Target, the endoribonuclease YbeY from Desulfobacterales: MDQIQTTARELLNALDKAEAELSLVVTDDEHIAEINRQYLKRSGPTNVIAFPMGDPEFPEVQPELLGDVIISLQTAEKEAVDAGYPVAERFTELLIHGILHLLGYDHETNDADARQMAEKSRVLTDHLKKTNLPENPGQMIAPV

Starting minibinder, 65 residues: MNEEFITIGPERPRRLTFEELVREIRYIFRAYAERFREYGSELFLVLFFRRVQRAIERFLEPDAR

A model of the two together, with the target as the first chain:
């Protein structure tokens, strides 16, 4: 809990969004699939869903309220195991992905946008690793 | 219950005036009413009430935790 909040605040600080607020919902595959089916197509698995609150017609109204990020911990675990690396790192990758979606980054419109989002994700991941040098590695990312 | 709700925000959130509170609640309602009407998920009801509660807390006791 506190480790997730610390990580998310550090991400927002690195993005110049220190005053921003978002809601994070950590759920399982069953619940995220139900949300995905209701709001998106059922095709393809989804591990994170982002619901931006921003209104492009009124961009200055409540710019600090970014929206909601929903992450399946079960999906994060499966993906981490399949790829052979820590669940906490995969969860952090999904968290970055969701936050970037709230900020308007997109990876489904064209390859240039996808590349920009991927590069930003890499920069943020590297930032977290530099600021979370191992004295207590289990406390840097929430255990799962 | 398999869901965990975590609010991410500044440790000392900015205090709201009454006018700002009204605007924020209207903004939250607009953002979530469309999603609930279209999709009907209890998730959006929970998120709506959590954000309203947080806004009221920022108006009433912004420095208290």
């Amino acid at each position: 809990m506190d480790q997730i909040q610390t990580t998310a605040r550090e991400l927002l600080n690195a993005l110049d969004k220190a005053e921003a607020e978002l809601s994070l919902v950590v759920t399982d595959d069953e619940h995220i699939a139900e949300i995905n089916r209701q709001y998106l197509k059922r095709s393809g698995p989804t591990n994170v869903i982002a619901f931006p609150m921003g209104d492009p017609e009124f961009p200055e109204v409540q710019p600090e309220l970014l929206g909601d990020v929903i992450i399946s911990l079960q999906t994060a675990e499966k993906e981490a195991v399949d790829a052979g690396y820590p669940v906490a790192e995969r969860f952090t990758e999904l968290l970055i992905h969701g936050i970037l979606h709230l900020l308007g980054y997109d990876h489904e419109t064209n390859d240039a946008d996808a590349r920009q989002m991927a590069e930003k994700s890499r920069v943020l991941t590297d930032h977290l690793k530099k600021t979370n040098l191992p004295e207590n590695p289990g406390q840097m990312i929430a255990p799962v | 219950m398999n869901e965990e709700f975590i609010t991410i925000g500044p440790e000392r959130p900015r205090r709201l005036t009454f006018e700002e509170l009204v605007r924020e609640i209207r903004y939250i309602f607009r953002a979530y009413a469309e999603r609930f009407r279209e999709y009907g998920s209890e998730l959006f009801l929970v998120l709506f009430f959590r954000r309203v509660q947080r806004a009221i807390e920022r108006f009433l006791e912004p420095d208290a935790r």

The binder's strand pairs with target L22, L24 and V26, while its two helices cover a surface that includes target V25, M53 and D68. All structures and outcomes here are computed predictions, untested by experiment. Each candidate is compared with its parent, the best design so far. Residues belong to the binder unless marked as target.

## Candidate 1

The binder with E to R at position 4, E to M at 24 and E to R at 34 is a stronger predicted hit than the parent. R4 keeps the backbone hydrogen bond to target V26, M24 offers target L65 a hydrophobic partner, and R34 grazes target D55. Shedding negative charge may suit this acidic site, though no mutation is tested alone. All three carry forward.

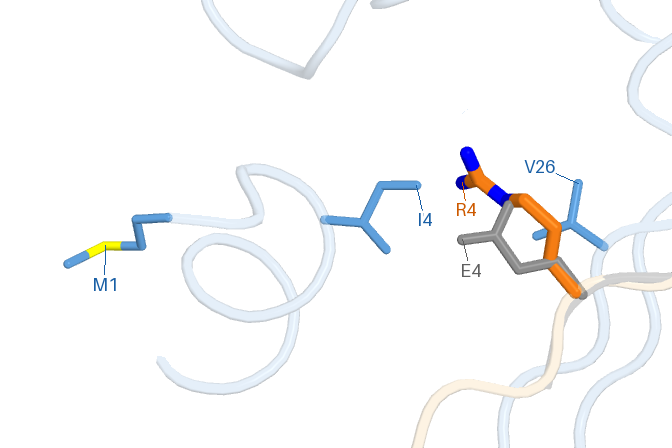
E to R at position 4, with the old side chain gray, the new one orange, and target M1, I4 and V26 blue. These views use one predicted model apiece and draw its polar contacts as dashes; the discussion ignores those that don't recur across predictions.

## Candidate 2

For M to I at position 24, R to Y at 34 and L to F at 47, the computed verdict is destabilizing for binding. I24 scarcely reaches target L65, and Y34 has no steady partner. These losses may outweigh F47's added packing against target S23, V25 and I70.

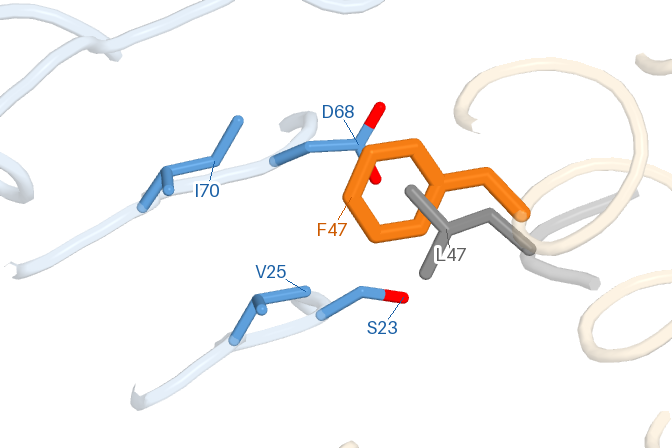
L to F at position 47, with target S23, V25, D68 and I70.

## Candidate 3

With F to G at position 5 and I to L at 8, predicted affinity falls below the parent's. G5 has no side chain to cover target V25, and L8 keeps its backbone bond to target L22 but loses the packing there. Glycine may also loosen the strand.

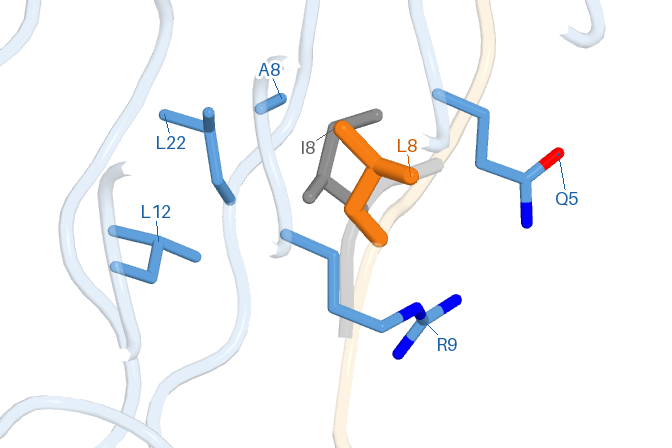
I to L at position 8, with target Q5, A8 and L22.

## Candidate 4

Mutating Y to D at position 39, L to F at 47 and R to Q at 51 has a strongly unfavorable predicted effect on binding. D39 leaves target Q38 and Y39, while F47 again adds packing. Q51 hydrogen-bonds to target S23 but gives up salt bridges to target E21 and D68, plausibly a costly trade.

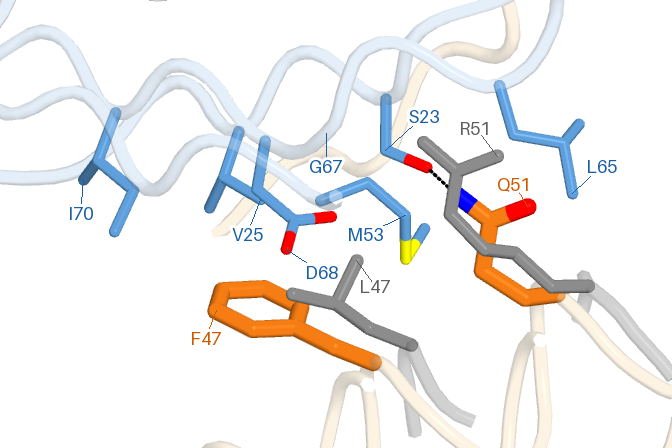
R to Q at position 51 and L to F at 47, with target S23, V25 and D68.

## Candidate 5

E to Q at position 3 and F to Y at 5 produce essentially unaltered binding in the model. Q3 still hydrogen-bonds to target H31, and Y5 keeps an aromatic ring on target V25. The parent stays.

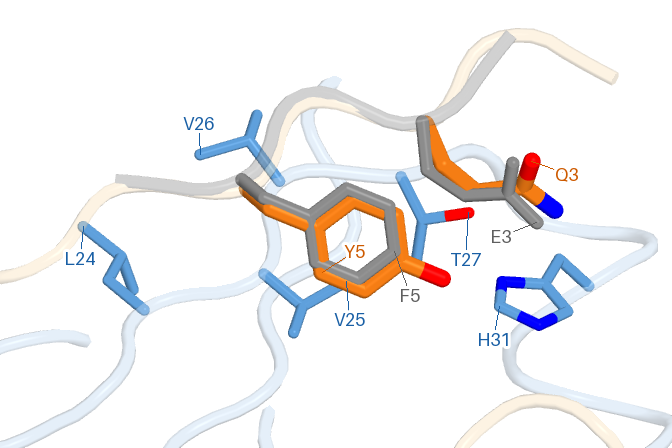
E to Q at position 3 and F to Y at 5, with target V25 and H31.

## Candidate 6

With F to Q at position 5 and R to H at 54, the binder is expected to rank below the parent. Q5 still meets target V25, but with a polar side chain. H54, shorter and mostly uncharged, loses the salt bridge to target E21. Either could matter.

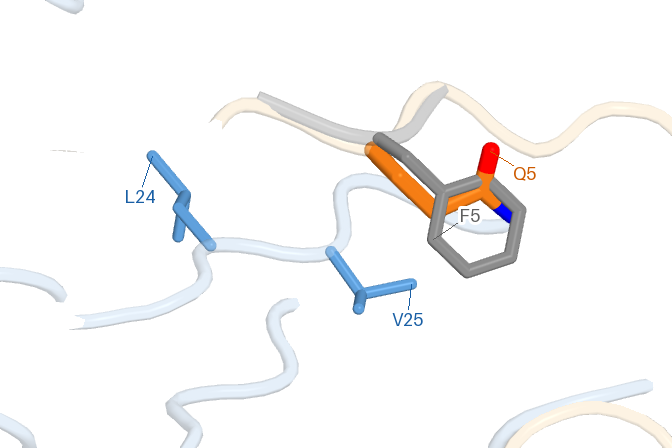
F to Q at position 5, with target L24 and V25.

## Candidate 7

The binder with R to E at position 23, I to L at 28 and F to D at 44 is predicted to be a comparable hit. Position 23 remains peripheral, and L28 keeps target M53 but loses target L65. D44 trades target F51 for a hydrogen bond to target Y39, perhaps an even exchange. None is kept.

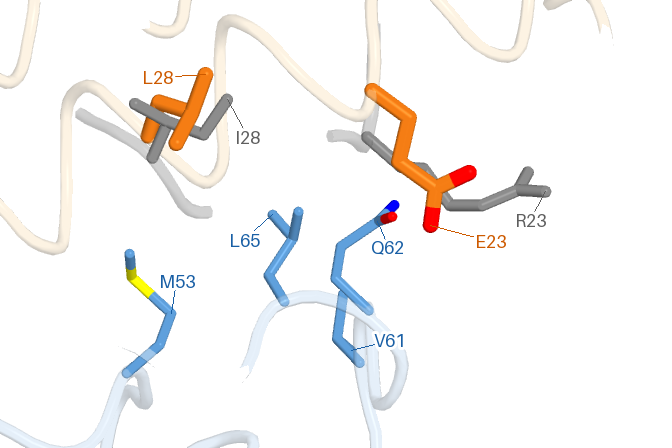
I to L at position 28 and R to E at 23, with target M53, Q62 and L65.

## Candidate 8

For Y to V at position 27, L to F at 47 and R to N at 54, the predicted verdict is destabilizing for binding. The smaller V27 loses target L65, and N54 replaces the salt bridge to target E21 with a hydrogen bond. F47's broader packing apparently cannot compensate.

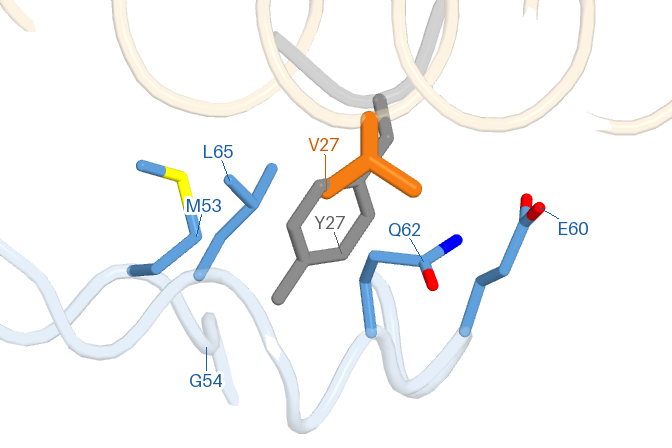
Y to V at position 27, with target M53, Q62 and L65.

## Candidate 9

With I to M at position 6, G to Q at 9 and R to L at 14, modelled affinity roughly matches the parent's. M6 and Q9 preserve backbone bonds to target L24 and R9, which may explain the tolerance. L14 drops a salt bridge to target E64. The parent is retained.

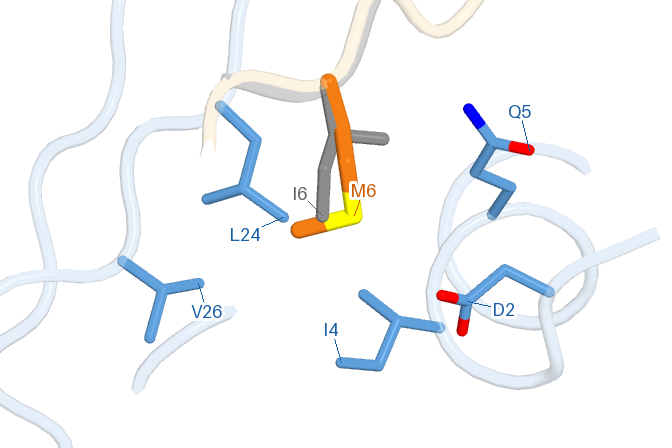
I to M at position 6, with target I4, Q5, L24 and V26.

## Candidate 10

Mutating R to I at position 4, P to N at 10 and R to M at 35 has an unfavorable computed effect on binding. I4 maintains strand pairing, but N10 only brushes target E19. M35 rests against target F51 and lacks arginine's salt bridge to target D68 and hydrogen bond to target P52, a plausible cost.

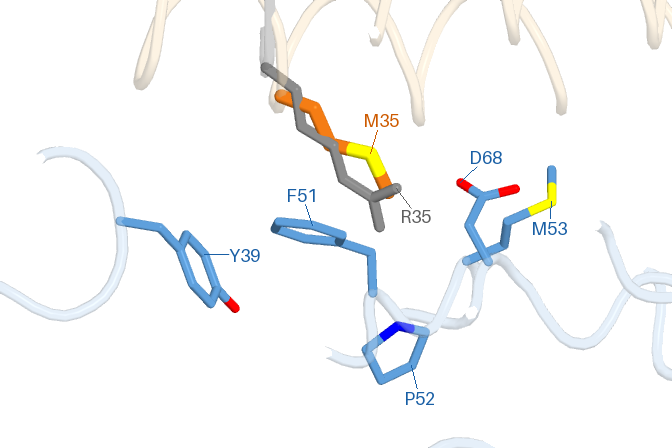
R to M at position 35, with target F51, P52 and D68.

## Candidate 11

A to E at position 31 and R to K at 58 produce little change in predicted binding. E31 still touches target M53, though near the like charge of target D55. K58 moves its salt bridge from target E64 to target E21, possibly an equivalent partner. Neither is kept.

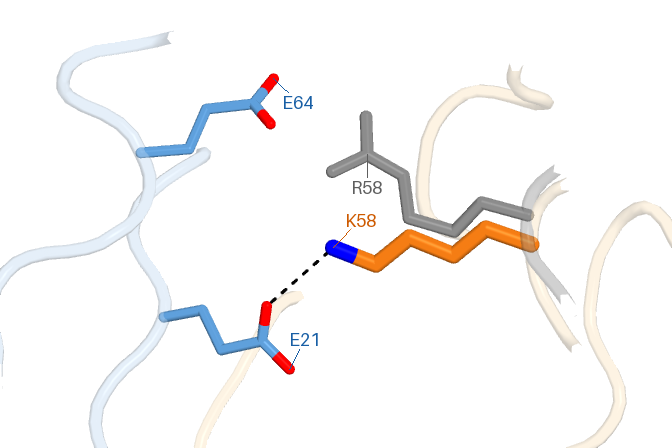
R to K at position 58, with target E21 and E64.

## Candidate 12

With P to I at position 10 and R to G at 35, the binder is predicted to rank below the parent. I10 adds a backbone bond to target E21, but G35 loses target P52 and D68. This again suggests that R35 matters, and glycine may also weaken the helix.

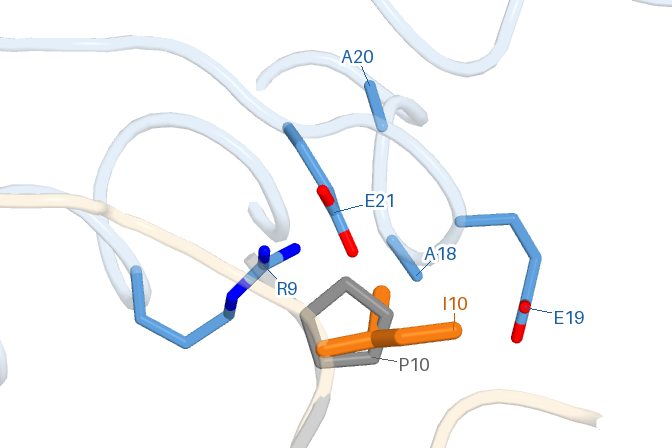
P to I at position 10, with target E19 and E21.

## Candidate 13

The binder with I to Y at position 8, Y to L at 27 and R to K at 51 is a weaker predicted hit. Y8 shifts its packing from target Q5 and L22 to target R9 and L12, and L27 loses target L65. K51 holds target D68 but not target E21 or G67, perhaps because lysine lacks arginine's broad hydrogen-bonding head.

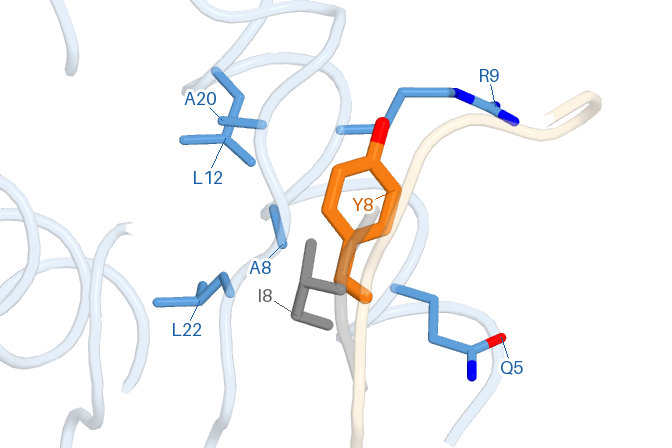
I to Y at position 8, with target A8, R9, L12 and L22.

## Candidate 14

For I to M at position 6 and Y to W at 27, the computed verdict is neutral for binding. M6 stays paired with target L24. W27 loses target E60 and L65 but spreads over target G54, D55 and V61, so another large ring seems acceptable. The parent stands.

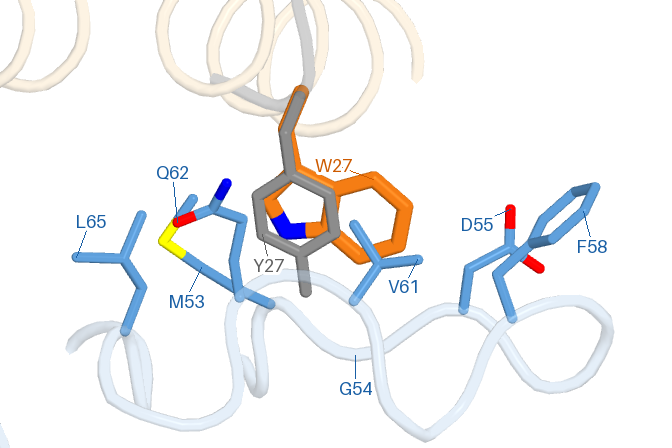
Y to W at position 27, with target M53, G54, D55 and V61.

## Candidate 15

With A to T at position 31 and L to I at 43, predicted affinity rises above the parent's. T31 stays against target M53, while I43 keeps target V25 but loses target I35 and I70. Elsewhere, R51 gains a hydrogen bond to target S23. The contacts do not clearly explain the improvement. Both mutations carry forward.

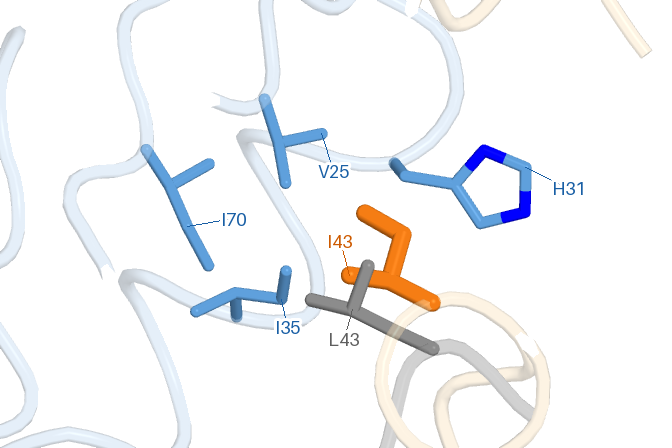
L to I at position 43, with target V25, I35 and I70.

## Candidate 16

Mutating F to L at position 5, R to W at 30 and Y to F at 32 has an unfavorable predicted effect on binding. L5 and W30 only skim target V25 and F58, respectively. F32 lacks the hydroxyl that bonded to target D68 and loses target M53 too, suggesting that the bond positions the ring.

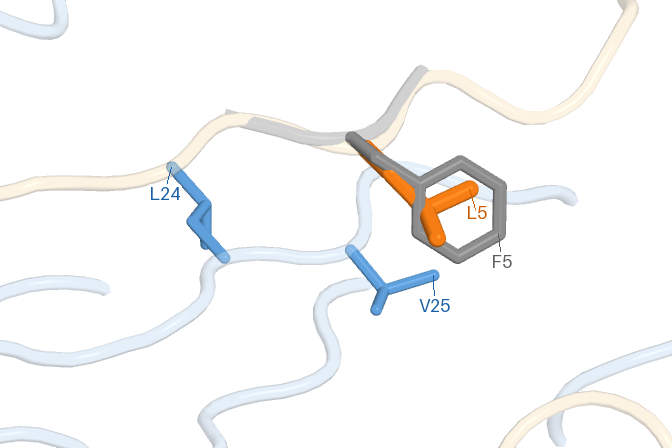
F to L at position 5, with target L24 and V25.

## Candidate 17

Y to G at position 39 and L to I at 47 produce tighter predicted binding. G39 gives up most contact with target Q38, Y39 and F51, while I47 retains target V25 and D68. Glycine might ease the turn between the helices, but the contacts leave the cause open. Both mutations are kept.

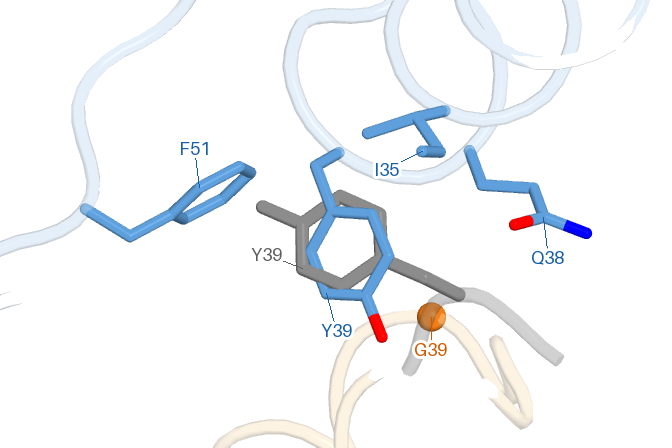
Y to G at position 39, with target Q38, Y39 and F51.

## The resulting design

Candidate 17 is the best overall, predicted to bind far better than the start: MNERFITIGPERPRRLTFEELVRMIRYIFRTYARRFREGGSEIFLVIFFRRVQRAIERFLEPDAR

It carries the new residues R4, M24, T31, R34, G39, I43 and I47.

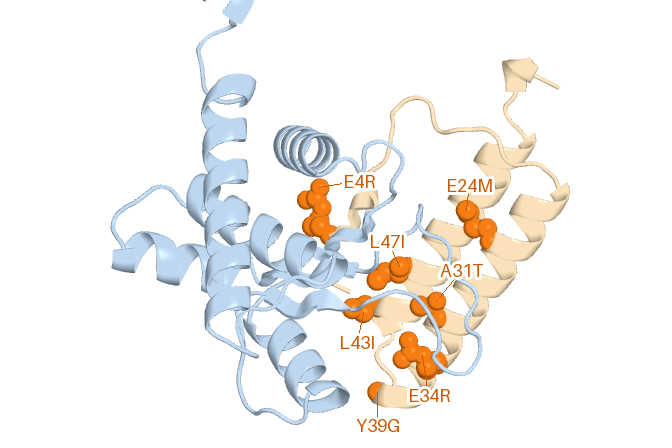
The final complex, with the target pale blue, the binder pale orange and the mutated side chains as orange spheres.

The predictions favor a strand paired with target L22 to V26, bearing an aromatic at position 5, a hydrophobic side chain at 6 and isoleucine at 8. On the first helix, they favor M24 against target L65, a large aromatic at 27 over target M53, Y32 bonded to target D68 and R35 reaching the backbone of target P52. On the second, they favor R51 bridging target E21 and D68, R54 beside target E21, and aliphatic residues at 43 and 47. T31 and G39 each enter alongside one of those isoleucines.

Predicted binding is weaker in every candidate that removes the ring at 5 or 27, replaces arginine at 35, 51 or 54, or puts phenylalanine at 47. These are the mutations to avoid, although each comes with others and its individual cost remains uncertain.